User: My target is a DUF3368 domain-containing protein from unclassified Candidatus Bathyarchaeota. Where does my 79-residue minibinder sit on it?

Target: MKPLIFNATPLIYITKVGLGKVFEDLKNEKLTSPEVKREVVNEGKRKGVPDAIILEKMFQNNIFKVTDIRNRKFLASLLETRGLHITDAEVLAIARERDGIAVIDDEVARKTARIYGISYVGTPYILMRAVVQRLITKERAKQAINEMIFAGWRCSIESYAKIMEAIEKL

Starting binder: SDEAERRAAAFSAALLAYFFFAFGGGDFDPDDDNDDATREFRRAVSSFIPEDRAEFDRVAREIEREHNVPEAARRLRRQ

The predicted pose of the binder on its target:
Amino acid sequence: MKPLIFNATPLIYITKVGLGKVFEDLKNEKLTSPEVKREVVNEGKRKGVPDAIILEKMFQNNIFKVTDIRNRKFLASLLETRGLHITDAEVLAIARERDGIAVIDDEVARKTARIYGISYVGTPYILMRAVVQRLITKERAKQAINEMIFAGWRCSIESYAKIMEAIEKL
Amino acid sequence: SDEAERRAAAFSAALLAYFFFAFGGGDFDPDDDNDDATREFRRAVSSFIPEDRAEFDRVAREIEREHNVPEAARRLRRQ
Repeated sequence: MKPLIFNATPLIYITKVGLGKVFEDLKNEKLTSPEVKREVVNEGKRKGVPDAIILEKMFQNNIFKVTDIRNRKFLASLLETRGLHITDAEVLAIARERDGIAVIDDEVARKTARIYGISYVGTPYILMRAVVQRLITKERAKQAINEMIFAGWRCSIESYAKIMEAIEKL
Repeated sequence: SDEAERRAAAFSAALLAYFFFAFGGGDFDPDDDNDDATREFRRAVSSFIPEDRAEFDRVAREIEREHNVPEAARRLRRQ
């Protein structure tokens, strides 16, 4: 089973909606980058957001493994991409090195993954996994999508319709 | 009851594998036996009775009619 490499967005929003337990119950190895951890824990705590404390405990309990990037040349190439943030670049680099799946929502990051043949899914896929594993109901997953959007997770109208139909079909 | 649960679990697993290709991306080959999602799909579908295969095909084709779905997902469905 391929490892999942999480960007900040899936960590933050799934935790904000009270579904952090889903991460513990996924069978995949769960990896992230040093910059993602710094953002979701250190910056989150500085801003006083409650999800940062929950995420910190998950890191302390080894739910996520912080993974260094070995191929610095590839990382440097990624960082030359206009509009690609350091966290996106690190997640993509780790996903390529580990033959894993990047969990990313940003369109620039997704386009970059396609260019380099790096496998990716979005945050909604994690909720779909939870439904199939019977960790949550379809209704709870749809509610979680709506709660994430209310909390600031960006989702187009077209993507929203597709996501909701996919969850309903499970 | 156990048979119904087993069939529902296989159906959901097949759909999840299909959604991996429909919503995800990258340089996937749905014909590659070494791809974890492709293997999971084939394992789930191999247990289908004909009625469940027909229902899966109907559901997947409905999604393909209503949404833009990558060719990789369509190729997976046809297996």

Expert: The site combines helical target residues, including Y125, M128, V132, K162, E165, A166 and K169, with loop residues such as K2, Y120 and L170. All structures and effects on binding here are computed predictions, not measurements.

User: The first design combines S12R and F20V in helix 1 with D27K and N68G in loops. Originally, S12 touches target V132, F20 touches I101, V121 and Y125, D27 touches G117, and the backbone of N68 hydrogen-bonds to K162. Does binding rise?

Expert: Yes, predicted binding rises sharply, and this becomes the parent, the design that further substitutions build on. R12 keeps target V132 and adds L170. K27 forms a salt bridge with target D99 and touches G117 and S119. Both also approach positive target residues, R134 and K2 respectively. V20 retains only Y125, while binder F28 takes over I101 and V121, and G68 preserves the backbone bond. No single substitution can be given the credit.

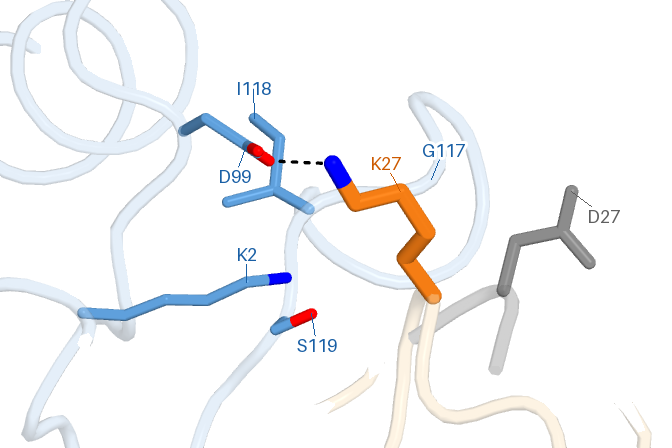
D27K near target K2, D99, G117 and S119, with the old side chain gray, the new one orange and target residues blue. Each close-up shows one of several predicted models, with close polar atoms joined by dashes; the text goes by what most predictions agree on, which may be fewer bonds.

User: Binder A22, in helix 1, hydrogen-bonds through its backbone to target K162. Can I order A22Q without worrying about losing binding?

Expert: No, predicted binding drops steeply, so the parent stays. The binder cannot be placed reliably on the target. A backbone bond needs no particular side chain, so glutamine may simply be too large here.

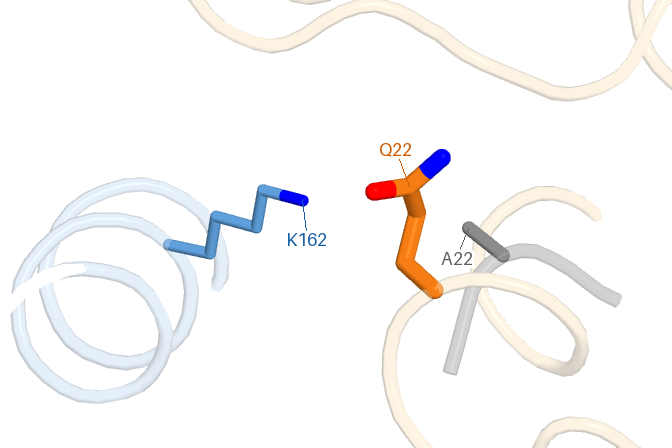
A22Q beside target K162.

User: Describe the change in affinity from L15F, F19M, K27Q and E62P together. In helix 1, L15 touches target K169 and L170, and F19 touches M128, A166 and L170. Loop residue K27 pairs with target D99, and E62 in helix 3 with K169.

Expert: Predicted affinity falls far below the parent's, with no dependable binding arrangement. The set removes the charges behind both salt bridges, reshapes hydrophobic side chains and puts proline in a helix. Any of these could contribute.

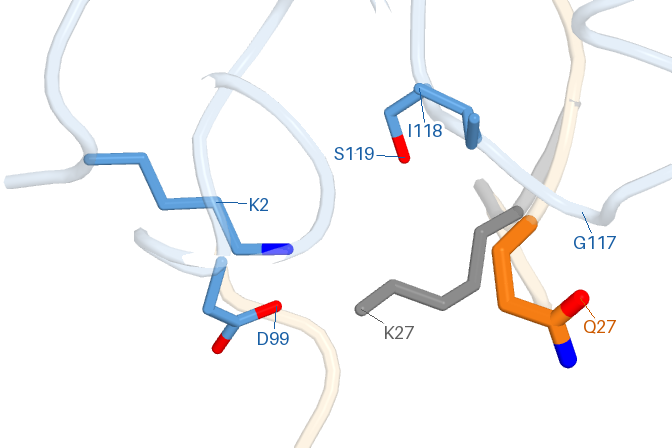
K27Q with target K2, D99, G117 and S119.

User: Binder I63, in helix 3, rests against target E165. Is I63F expected to increase affinity?

Expert: Yes, an increase is expected, and this becomes the new parent. F63 reaches target K162 and A166 as well as E165. Its ring probably covers more of that helix, since even lysine and glutamate offer nonpolar stems to lie against. Binder H67 also gains packing against target E165, and binder E62 is no longer close to that like charge.

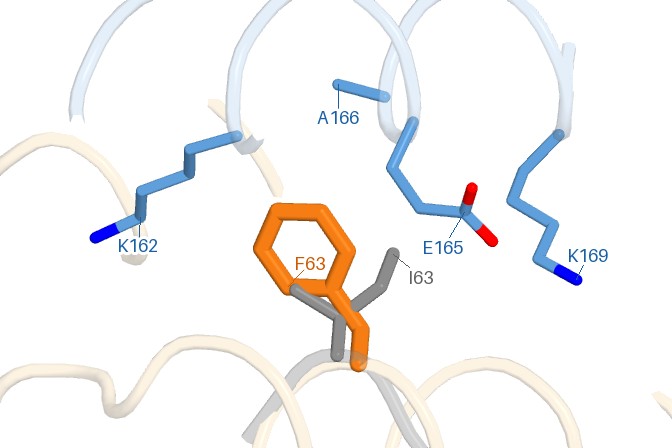
I63F among target K162, E165, A166 and K169.

User: Binder F23, in helix 1, contacts target M128, K162, I163 and A166. Is F23A likely to be harmful?

Expert: Yes, it is predicted to be very harmful. Alanine loses those contacts and only grazes target R110, and the backbone bond from binder A22 to K162 disappears. A new hydrogen bond from binder H67 to target E165 does not compensate. The ring probably fills a largely hydrophobic hollow that a methyl group cannot, so F23 stays.

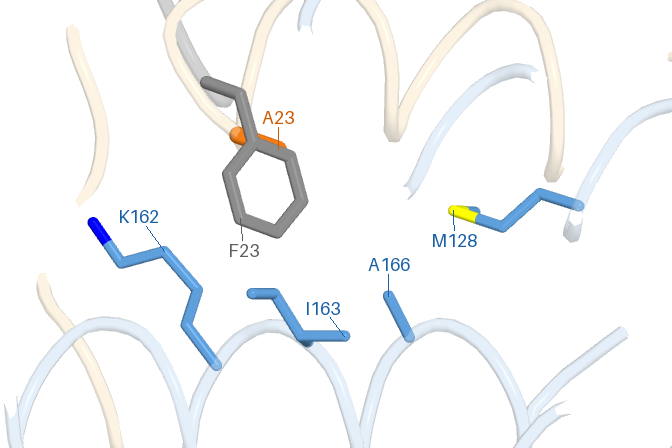
F23A with target M128, K162, I163 and A166.

User: Binder E71, in helix 4, has no lasting contact with the target. Determine whether binding rises after E71A.

Expert: No, predicted binding stays about flat. Alanine makes no lasting contact either, which fits a position outside the interface. The substitution is not carried forward.

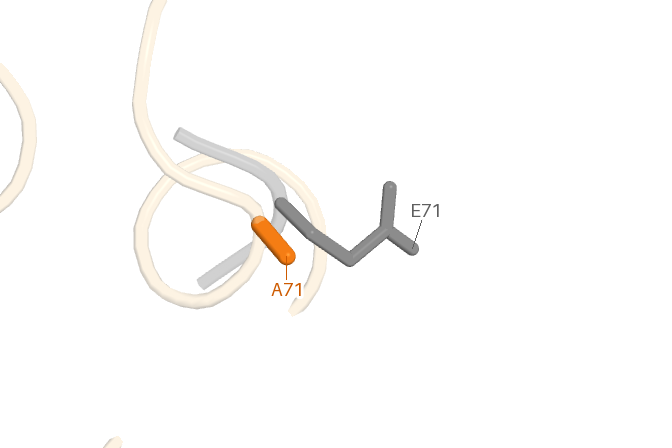
E71A, with no target residue near enough to draw.

User: Binder G25, in a loop, just brushes target S119 and Y120. Can I order G25L without risking binding?

Expert: No, binding is predicted to drop, although leucine now lies against target Y120 and V121. Glycine permits backbone shapes that leucine disfavors, so strain in the loop may outweigh the added contact. The parent keeps G25.

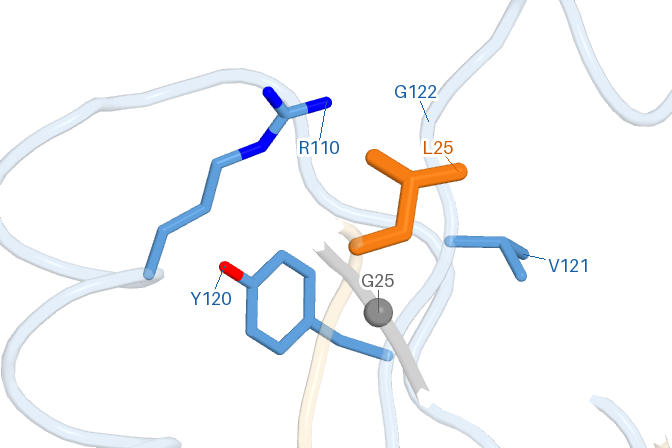
G25L near target R110, Y120, V121 and G122.

User: How does affinity change with D36V, F63R, H67Q and G68P? D36, in helix 2, hydrogen-bonds to the backbone of target K2. In helix 3, F63 covers target K162, E165 and A166, and H67 touches A161, K162 and E165. The loop backbone at G68 bonds to K162.

Expert: Predicted affinity falls sharply, and no trustworthy pose emerges, so the parent stands. Valine cannot make aspartate's side-chain hydrogen bond, arginine replaces a well-packed ring, and proline restricts the loop, but their effects cannot be separated.

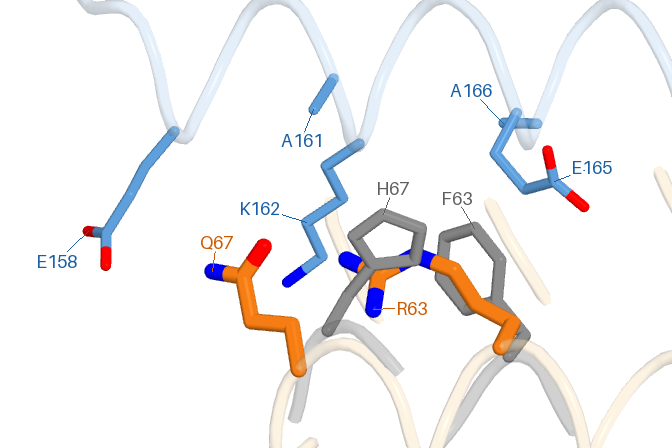
F63R and H67Q laid onto the parent's pose, near target A161, K162, E165 and A166.

User: Binder R53, in helix 3, makes no persistent target contact. Should I expect R53F to increase affinity?

Expert: No, a large decrease is expected, and R53 stays. Phenylalanine makes no persistent contact either, so the contacts do not explain this result. An effect on the binder's own fold is possible.

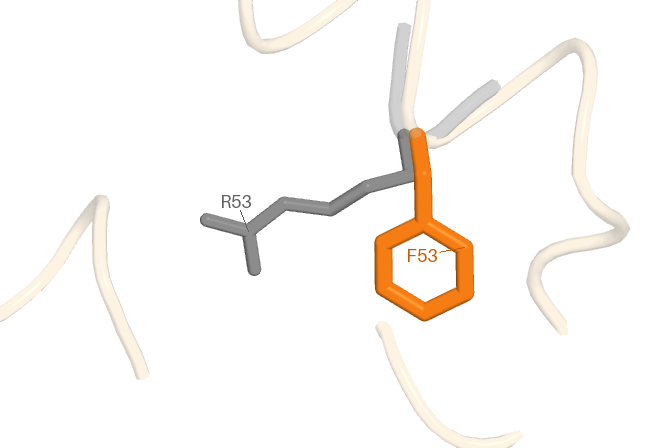
R53F, with no target residue within drawing range.

User: Is combining R12M, L15Y, F19M and E66D likely to hurt? In helix 1, R12 touches target V132 and L170, L15 touches K169 and L170, and F19 touches M128, A166, K169 and L170. E66, in helix 3, lies near the like charge of target E165.

Expert: Yes, the predicted harm is large, and the design is set aside without a reliable pose. Changing neighbors around target L170 together may spoil their fit. F19M also appears in the earlier set containing L15F, but neither design isolates it.

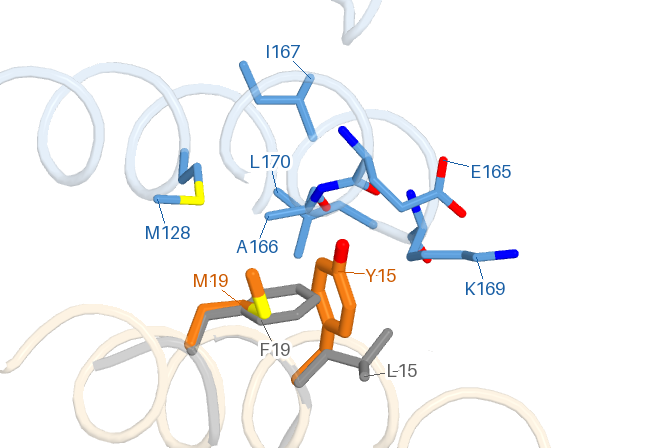
L15Y and F19M laid onto the parent's pose, near target M128, A166, K169 and L170.

User: Binder A13, in helix 1, only skims target V132. Does binding rise after A13W?

Expert: No, predicted binding is about level, so the parent is unchanged. Tryptophan reaches target R129, V132 and Q133, and binder K27 gains a hydrogen bond to the backbone of target G117. The ring may lie on an exposed rim, where extra contact adds little.

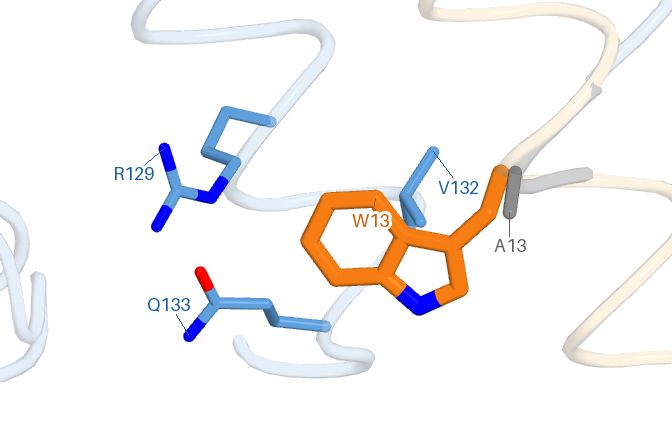
A13W beside target R129, V132 and Q133.

User: Can I safely order A22W, F23E, G24S and D36Q together? A22 bonds to target K162, F23 sits among M128, K162, I163 and A166, loop residue G24 grazes Y120, and D36 bonds to K2.

Expert: No, binding is expected to drop far below the parent's, and the binder's placement becomes uncertain. Putting a charge in the ring's hydrophobic site and bulk at position 22 are plausible causes, consistent with F23A and A22Q, though neither is isolated here.

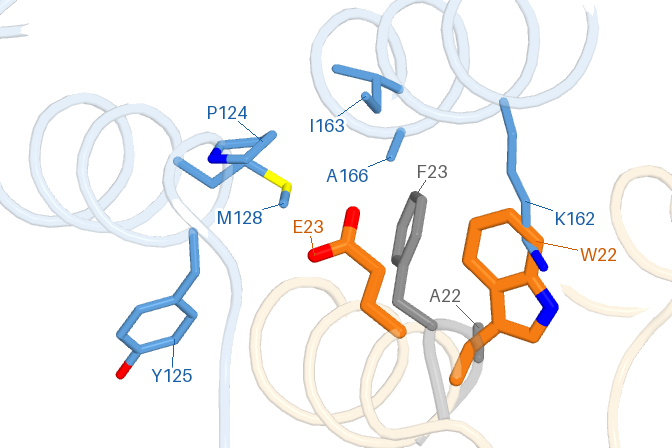
F23E and A22W laid onto the parent's pose, near target Y125, M128, K162 and I163.

User: Binder L16, in helix 1, nestles against target Y125, M128, R129 and V132. Describe what L16Y does to affinity.

Expert: Predicted affinity falls steeply, so L16 stays. Tyrosine keeps those neighbors and adds a hydrogen bond to Y125, but binder R12 and D36 lose their packing against target V132 and K2, respectively. The larger, more polar side chain may nudge the binder out of position.

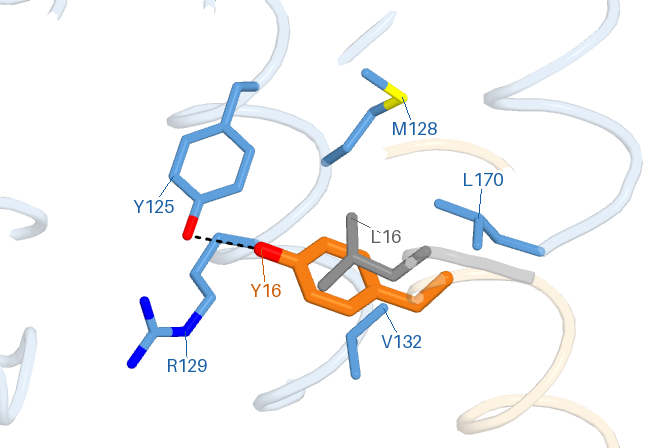
L16Y among target Y125, M128, R129 and V132.

User: Are E5H, L15V, F23Q and G25N together expected to increase affinity? E5, in helix 1, forms a salt bridge with target R134. L15 touches target K169 and L170, F23 occupies the site around M128 and I163, and G25 brushes S119 and Y120.

Expert: No, a large decrease from the parent is expected, with no convincing pose. Losing the F23 ring is a likely contributor, although the other substitutions may cost a salt bridge, packing and loop flexibility.

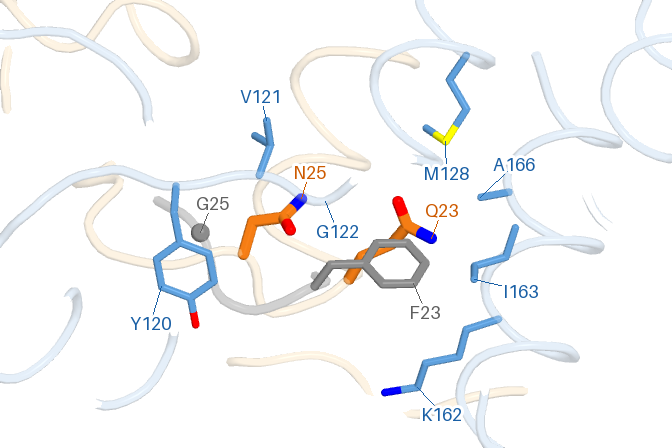
F23Q and G25N near target Y120, M128, K162 and I163.

User: Binder F63 lies across target K162, E165 and A166. Is F63E likely to be harmful?

Expert: Yes, it is predicted to weaken binding. Glutamate gains a salt bridge with target K169 but gives up the ring's packing, and binder G68 loses its backbone bond to K162. With phenylalanine also ahead of isoleucine, this position seems to reward broad nonpolar coverage.

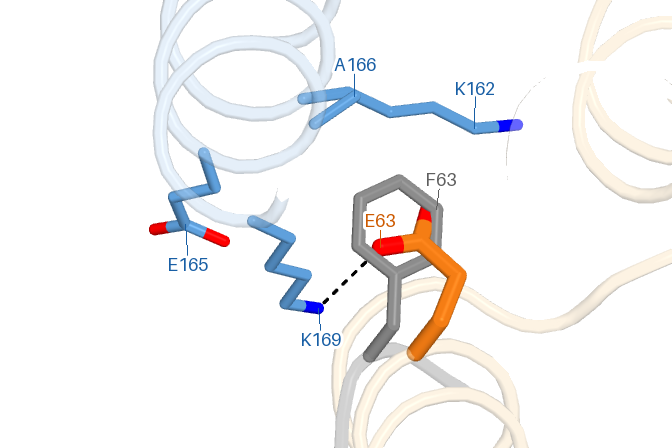
F63E with target K162, E165, A166 and K169.

User: Which design is best overall?

Expert: The one carrying S12R, F20V, D27K, I63F and N68G, which is predicted to bind far better than the start.

Its sequence: SDEAERRAAAFRAALLAYFVFAFGGGKFDPDDDNDDATREFRRAVSSFIPEDRAEFDRVAREFEREHGVPEAARRLRRQ

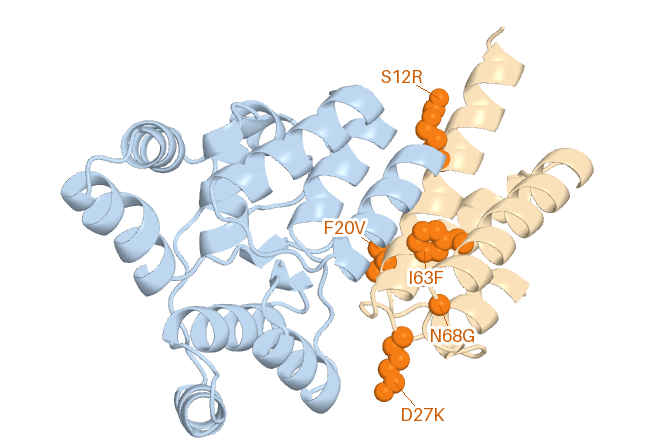
The final complex, with the target pale blue, the binder pale orange and side chains that differ from the start as orange spheres.

User: What does this target want from a binder?

Expert: The predictions favor a hydrophobic face on binder helix 1, supported by helix 3. The clearest preferences are phenylalanine at 23 against target M128 and I163, leucine at 16 against Y125 and V132, and phenylalanine at 63 across K162, E165 and A166. Binder L15 and F19 extend that face toward target L170, though they are only varied alongside other residues, as are the retained R12, V20, K27 and G68.

Around this core, the best model has salt bridges from binder E5 and E62 to target R134 and K169, backbone bonds from binder A22 and G68 to target K162, and a hydrogen bond from binder D36 to target K2.

The predictions also favor keeping the binder's small A22, its flexible G25 and R53, despite that arginine's lack of steady contact. They argue against removing either ring at 23 or 63, or adding bulk at 16, 22 or 25, even when the substitution offers a new contact.